Q: The target is a KTSC domain-containing protein from Pseudomonadota, with this sequence: MMQAEATMWCDLIQTLGKSMDMIRVTSSAISAIGYDPASMRMKIQFVQGHTYDFCGVPSHVFQGLRDAGSQGRYYNDHIRDRYQC

The starting binder is this antibody Fv: VH: DVQLQESGPSLVKPSQTLSLTCSVTGDSVASKNWSWIRKFPGNRLEYMGFVAADGSAIYNPSLKSRISITRDTSKNQYYLDLNSVTTEDTATYYCANYNLTYWGQGTLVTVSA VL: DIVLTQSPATLSVTPGNSVSLSCRASQSVEKYLHWYQQKSHESPRLLIKYATESVSGIPSRFSGSGSGTDFTLSINSVETEDFGMYFCQQSYNSIPTFGGGTKLEIK

Computed backbone of the complex, before any changes:
């Protein structure tokens, strides 16, 4: 119990240091995505290792990316060249 | 180069709806987020809200759903409607891009009987 | 809401001298703090983004420092064209807020 709580606190500190929680996804183009609803910021980490920031992203746009059958196609259709910080 | 220009009436009577247009050149209203800001007498700036690239809008809670921000992508314009105005809504109104790097010149709207 | 408190409200300076303008946030905004200049009858002009980053076309005498809650805009060797209002603005939240401004005027 104490080890589980300590691990959770370490994860929270590590997450706060990266400014948002990232979710790994199974995609040929995208490795992880993250969203902060309070600031409406989104991060997308591509499989090449680059992470890009997006701003002013409505929550349903992130949910669409998260739930898409193809995250790469959703990105190109709905996010690419949009939501620039 | 992005340019924004506000247009609309300079005088509105209390209880009416204040309606403004922002015309955008050099960028697409359809693909970006676009803001409305106002500056009160006495130099206080207030962010009013934005219309997002998907057409949805996000508003400052202080405006208590009196506000509507919409767009017409075929005209490359977006709009501000502020309902039930009072003299406290007298301000210079600005349109701007999302990250507030490009601003219109501003338009003074006076609310007076 | 995140409140930004600017001080001083008015700053009188002789051209050629250097000044610093303060912006304090009621809670951490990390680096998401920006500085604007507004002269009479003009729209705001972005001077510094993300607390410290220069903006193309802005004279190098403008610089920014700070993070978290305490931020400073510095103007090295003030010129006559620099007189006017200065505002800080946070973009930490989706609804940004502005400071009350500092008026920079000739002494």
């Amino acid at each position: 119990m104490m080890q589980a709580e300590a691990t959770m606190w370490c994860d929270l500190i590590q997450t706060l240091g990266k400014s948002m929680d990232m979710i790994r996804v199974t995609s040929s183009a995208i490795s992880a995505i993250g969203y902060d609803p309070a600031s409406m910021r989104m991060k997308i980490q591509f499989v090449q290792g680059h992470t890009y920031d997006f701003c002013g992203v409505p929550s349903h746009v992130f949910q669409g990316l998260r739930d898409a059958g193809s995250q790469g196609r959703y990105y190109n259709d709905h996010i690419r060249d949009r939501y620039q910080c | 180069d992005v340019q924004l220009q506000e247009s609309g009436p300079s005088l509105v009577k209390p209880s009416q709806t204040l309606s403004l247009t922002c015309s955008v050149t050099g960028d697409s209203v359809a693909s970006k987020n676009w803001s409305w800001i106002r500056k009160f007498p006495g130099n206080r700036l207030e962010y009013m809200g934005f219309v997002a690239a998907d057409g949805s809008a996000i508003y400052n809670p202080s405006l208590k759903s009196r506000i509507s921000i919409t767009r017409d992508t075929s005209k490359n314009q977006y709009y501000l409607d502020l309902n039930s105005v009072t003299t406290e809504d007298t301000a210079t109104y600005y349109c701007a891009n999302y990250n507030l790097t490009y601003w219109g010149q501003g338009t003074l709207v006076t609310v007076s009987a | 809401d995140i409140v930004l408190t600017q001080s001083p409200a008015t700053l009188s300076v002789t051209p050629g001298n250097s000044v610093s303008l303060s912006c304090r946030a009621s809670q951490s905004v990390e680096k998401y703090l920006h500085w604007y200049q507004q002269k009479s009858h003009e729209s705001p002009r972005l001077l510094i983004k993300y607390a410290t980053e220069s903006v193309s076309g802005i004279p190098s005498r403008f610089s920014g420092s700070g993070s978290g809650t305490d931020f400073t805009l510095s103007i090295n060797s003030v010129e006559t064209e620099d007189f006017g209002m200065y505002f800080c603005q946070q973009s930490y939240n989706s609804i940004p807020t502005f400071g009350g401004g500092t008026k920079l005027e000739i002494k």

Where do they meet?

A: At target loop residues A38, S39, G56, P58 and D81 through C85, strand residues M40, R41, D53 and C55, and helix residues H60 and V61. Heavy and light chains are each numbered sequentially; residues without either label are the target's. All structures and binding outcomes here are computed, not measured.

Q: Heavy N33 hydrogen-bonds to the G56 backbone, and heavy N99 packs on C85 and bonds to its backbone. Which way does predicted affinity move with heavy N33E plus heavy N99Y?

A: Sharply downward, with no reliable pose. Larger side chains may disrupt those backbone bonds, but either substitution could be responsible.

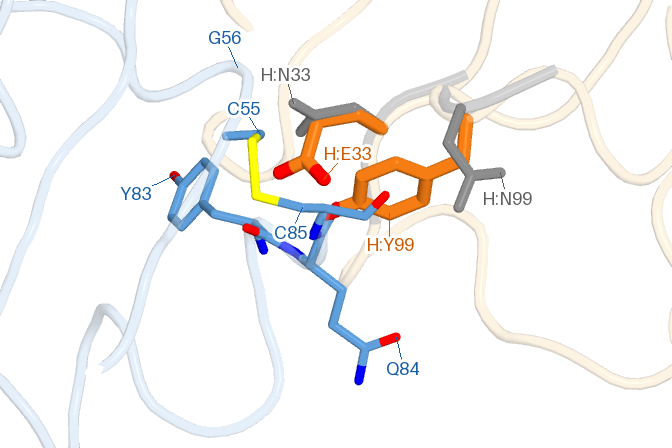
Heavy N33E and N99Y overlaid on the earlier pose near G56 and C85, with old side chains gray, new ones orange and target residues blue. These views use one predicted model apiece and draw its polar contacts as dashes; a bond that most other predictions lack is treated as absent in the text.

Q: Light Y92 hydrogen-bonds through its backbone to R41. Is predicted binding lost with light Y92D plus heavy N33P, at the G56 contact?

A: Yes, it declines steeply, and the pose is uncertain. Proline cannot donate asparagine's hydrogen bond, though the aspartate may also contribute.

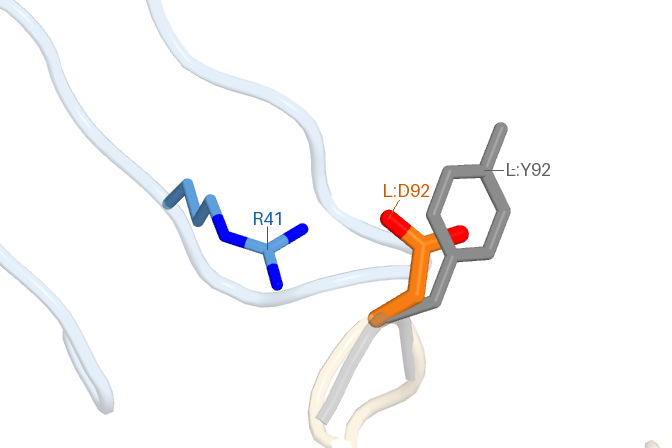
Light Y92D overlaid on the earlier pose beside R41.

Q: Light S91 also bonds to R41 through its backbone. What's the likely effect of light S91G?

A: Likely no real change in binding. Glycine keeps that bond, which needs no side chain. The starting design stays.

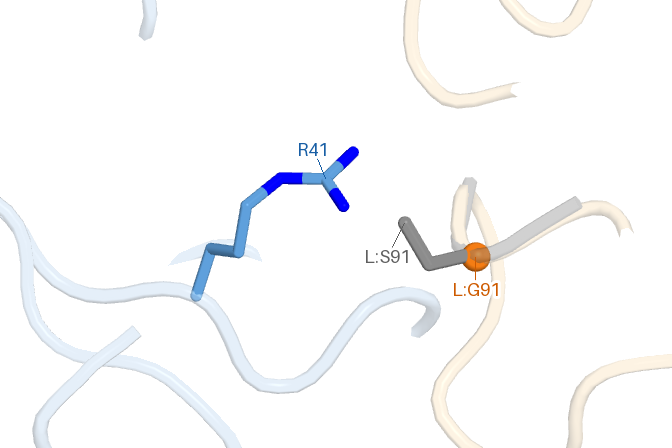
Light S91G beside R41.

Q: Heavy A52 rests on P58, and heavy I58 on M40. If I order heavy A52W with heavy I58Y, should I expect better or worse binding?

A: Far worse, by prediction, with no dependable pose. One or both rings may be too bulky for these contacts.

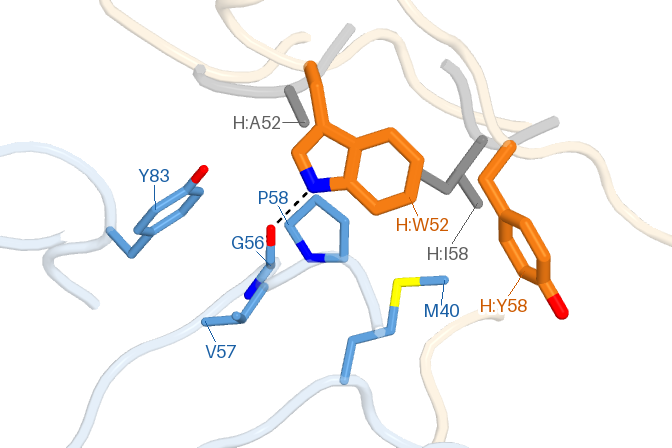
Heavy A52W and I58Y near P58 and M40.

Q: Heavy F50 lies against M40 and G56. Where does modelled affinity go with heavy F50I?

A: Far downward, and the complex cannot be placed confidently. A flat ring probably covers the methionine and exposed glycine in a way branched isoleucine cannot.

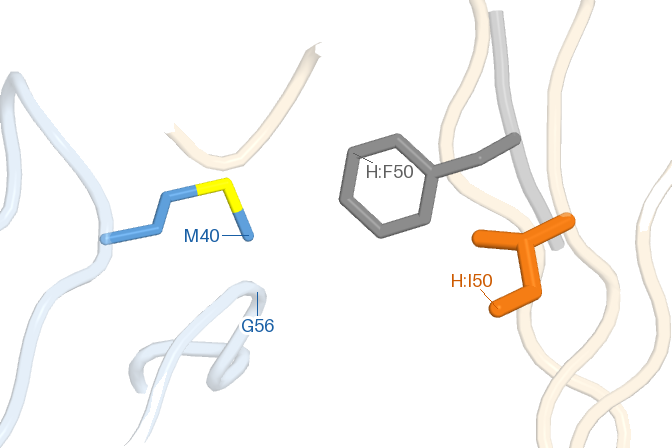
Heavy F50I near M40 and G56.

Q: Light S94 touches M40, while heavy N99 still holds C85. Do light S94L and heavy N99L together cost predicted binding?

A: Yes, a great deal, leaving no trustworthy pose. Leucine might crowd M40 or forfeit the C85 hydrogen bond; this step cannot separate the two.

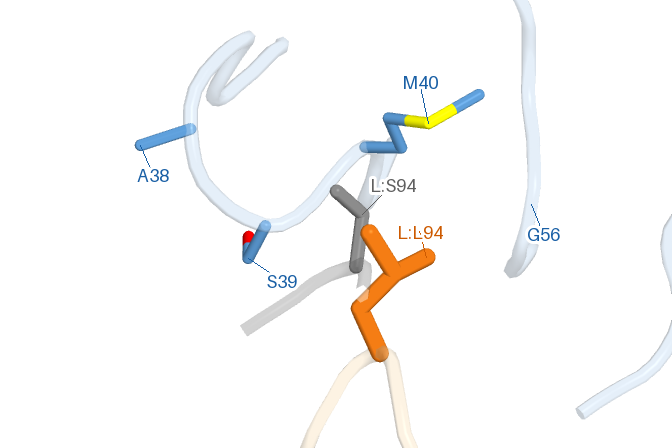
Light S94L near A38, S39 and M40.

Q: At that same M40 contact, what's the likely effect of light S94A alone?

A: Likely a gain in binding. Alanine keeps M40, adds packing on S39 and makes a backbone-to-backbone hydrogen bond with A38. A small nonpolar group seems to let the loops settle together. This becomes the best design so far.

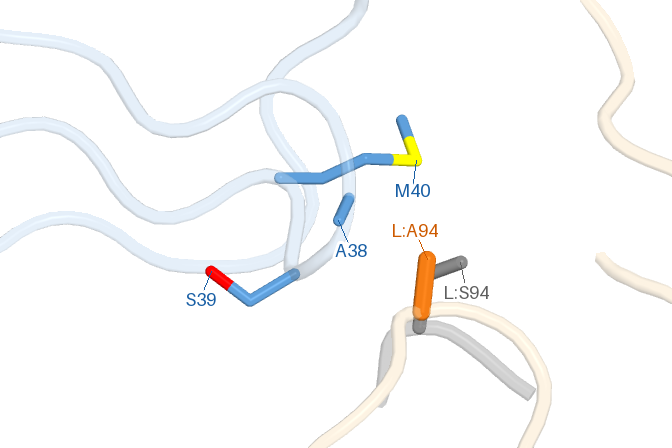
Light S94A beside A38, S39 and M40.

Q: Heavy Y98 packs on C55 and G56, and light Y92's backbone bonds to R41. Would heavy Y98W with light Y92F be expected to bind better or worse than that design?

A: Much worse in the model, with no convincing pose. Tryptophan may not fit, but the lost hydroxyl at light 92 is not ruled out.

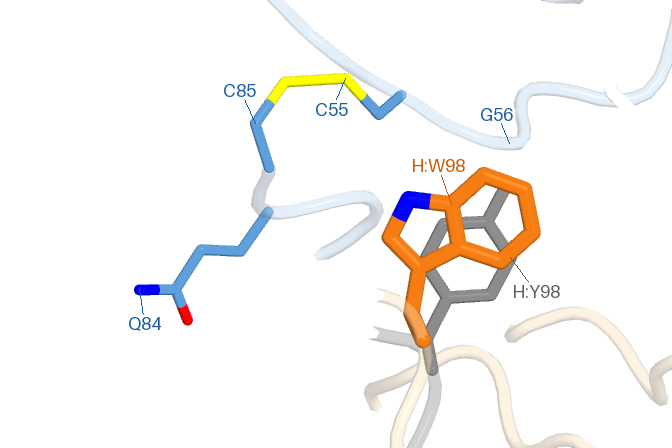
Heavy Y98W near C55 and G56.

Q: Light E30 only grazes K18. Which direction does computed affinity take with light E30S?

A: Downward. Serine makes no lasting target contact. Glutamate's attraction to the lysine may help even at the edge of the site.

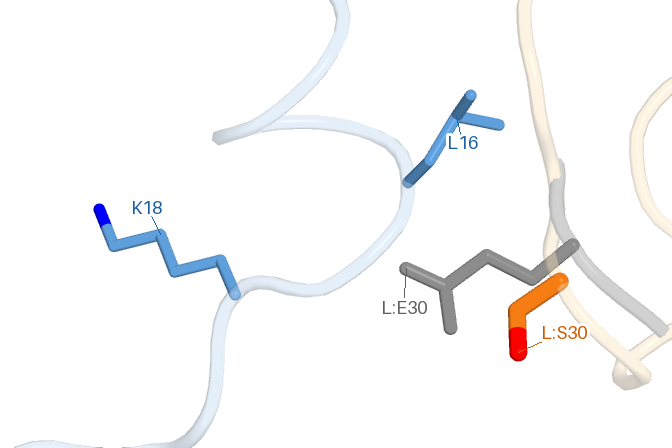
Light E30S near L16 and K18.

Q: In the best design so far, heavy N99 just brushes C85. Is predicted binding lost with heavy N99R?

A: No, it's gained, and the substitution is kept. Arginine packs on C85 and hydrogen-bonds to its backbone. C85 ends the modelled chain, so a long, positive side chain may suit its terminal carboxylate.

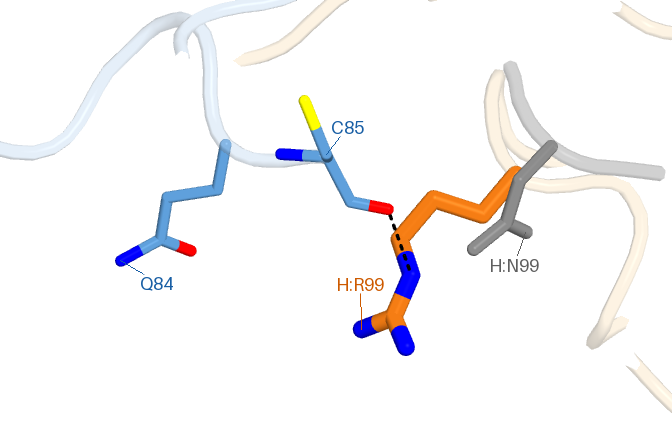
Heavy N99R beside Q84 and C85.

Q: Heavy D54 packs on P58 and V61, hydrogen-bonds to H60, and bonds through its backbone to Y83. What's heavy D54I likely to do?

A: Likely weaken binding. Isoleucine touches H60 and V61 but loses P58 and both hydrogen bonds, which nonpolar packing apparently cannot replace.

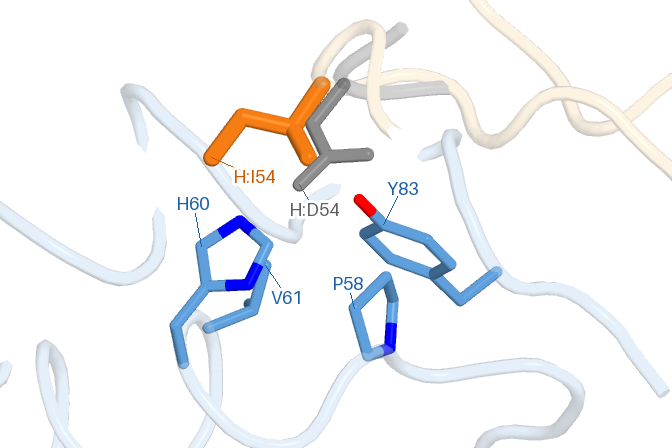
Heavy D54I among P58, H60, V61 and Y83.

Q: Heavy K32 skims D81, R82 and Q84, and light P96 has no consistent target contact. Should I expect better or worse binding from heavy K32R with light P96K?

A: Better; predicted binding improves, and both carry forward. Heavy R32 hydrogen-bonds to the D81 backbone, while light K96 still makes no stable contact. Elsewhere, light Y32 gains a bond to R41, light Y50 one to the C85 backbone, and light Y92 packing on S39. Lost are the bonds from heavy Y98 to G56 and light S91 to R41, plus light A94's packing on S39. Arginine's reach may help, but so may freeing the light loop from proline.

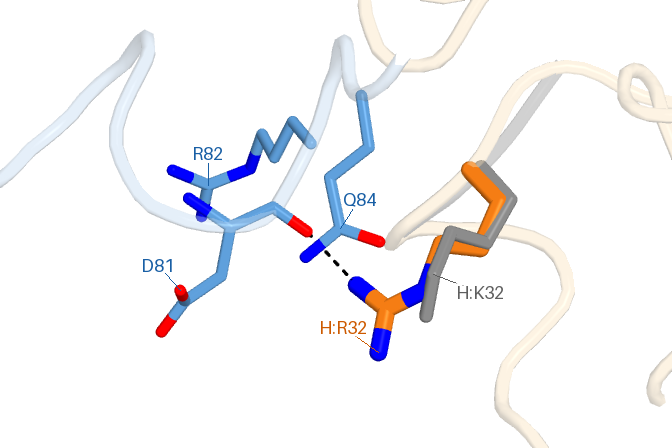
Heavy K32R near D81, R82 and Q84.

Q: Light N93 sits against S39. Which way does predicted affinity move with light N93E?

A: Downward. Glutamate still touches S39 and light Y32 gains a bond to D53, but heavy D54 loses its Y83 bond and light Y92 leaves S39. The cost may lie in that wider shift.

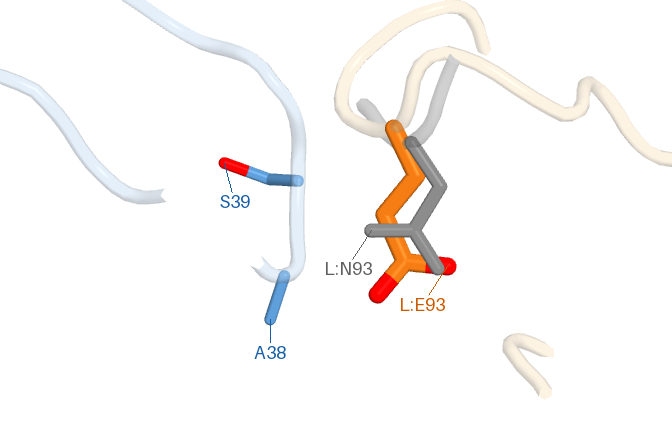
Light N93E beside A38 and S39.

Q: Heavy N33 now packs on Y83 as well as bonding to the G56 backbone. Does modelled binding suffer with heavy N33Y?

A: Yes, severely, and no credible pose emerges. This lone substitution suggests the spot needs a compact hydrogen-bond donor, consistent with the earlier pairs containing glutamate or proline there.

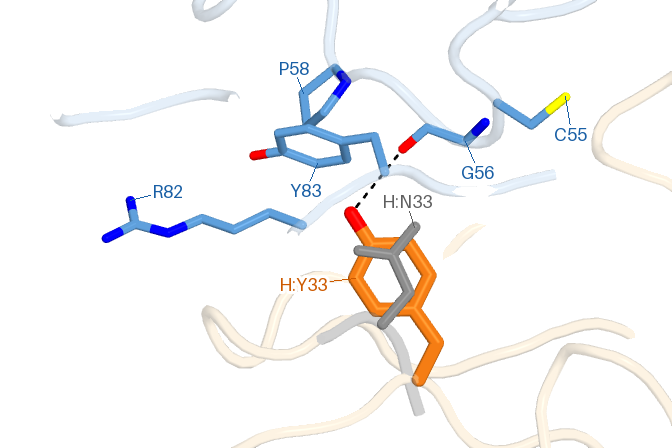
Heavy N33Y near G56 and Y83.

Q: Heavy Y98 still lies on C55 and G56. What's the likely effect of heavy Y98D?

A: Likely little change in binding, so tyrosine stays. Aspartate gives up that packing and only grazes Q84, while heavy R99 gains packing and a hydrogen bond with Q84, perhaps compensating.

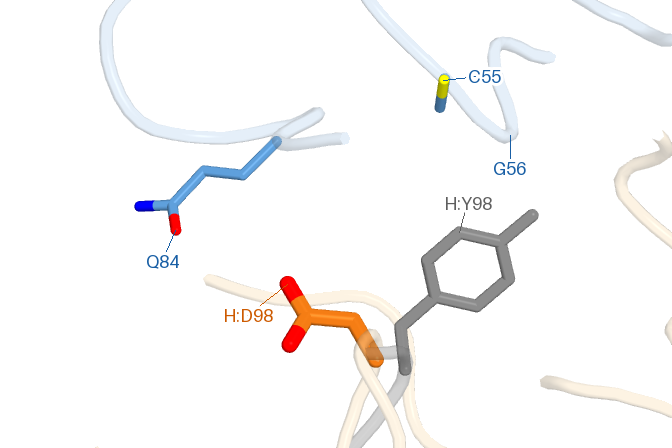
Heavy Y98D near C55, G56 and Q84.

Q: Light Y50 hydrogen-bonds to the C85 backbone. Is light Y50W predicted to bind better or worse than the best design so far?

A: Neither; it's about the same, and is not kept. Tryptophan loses the bond and scarcely reaches C85, suggesting that bond contributes little.

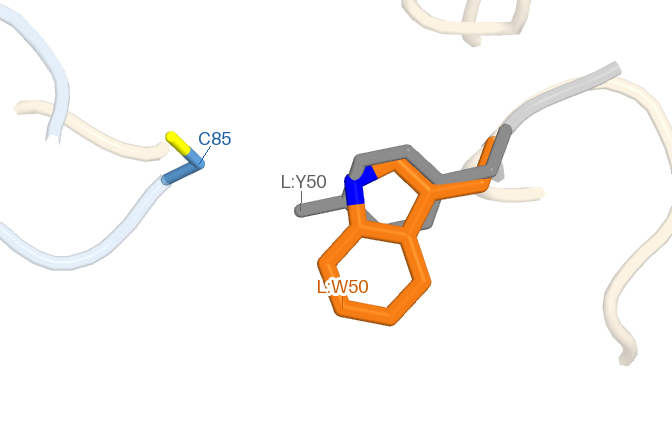
Light Y50W beside C85.

Q: Light Y92 packs on S39 and R41. Where does computed affinity go with light Y92W?

A: It stays put, and so does the design. Tryptophan keeps R41 but leaves S39, and heavy R99 picks up packing on Q84. Either ring seems able to lie against the arginine.

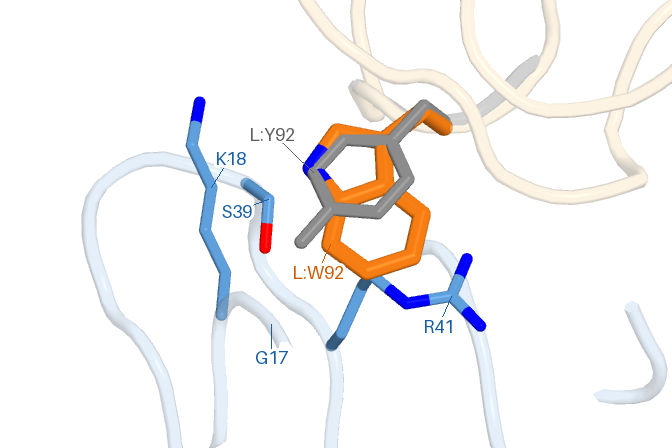
Light Y92W near S39 and R41.

Q: Which design is best overall?

A: The one with heavy K32R and N99R and light S94A and P96K. It is predicted to bind far better than the start, with a confidently modelled interface. In that model, light A94's backbone bond is to S39, and heavy R99 packs on C85 without the earlier hydrogen bond.

Its sequence is: VH: DVQLQESGPSLVKPSQTLSLTCSVTGDSVASRNWSWIRKFPGNRLEYMGFVAADGSAIYNPSLKSRISITRDTSKNQYYLDLNSVTTEDTATYYCANYRLTYWGQGTLVTVSA VL: DIVLTQSPATLSVTPGNSVSLSCRASQSVEKYLHWYQQKSHESPRLLIKYATESVSGIPSRFSGSGSGTDFTLSINSVETEDFGMYFCQQSYNAIKTFGGGTKLEIK

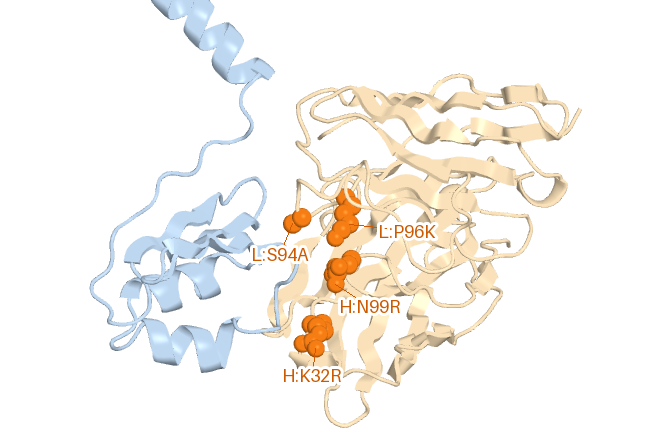
The final complex, with the target pale blue, the binder pale orange and side chains that differ from the start as orange spheres.

Q: What does this target want from a binder?

A: The predictions favor compact, polar asparagine at heavy 33 for the G56 backbone, an aromatic ring at heavy 50 over M40 and G56, and aspartate at heavy 54 for H60. They favor small alanine at light 94 against M40 and arginine at heavy 99 by C85. Arginine at heavy 32, reaching D81, is favored too, though tested only alongside light K96. Light 30 prefers glutamate to serine, while light 50, 91 and 92 and heavy 98 tolerate some change.

They argue against a bulky ring at heavy 33, isoleucine at heavy 50 or 54, and glutamate at light 93. Enlarging heavy 52 and 58 together also fares badly, though which one objects is unknown.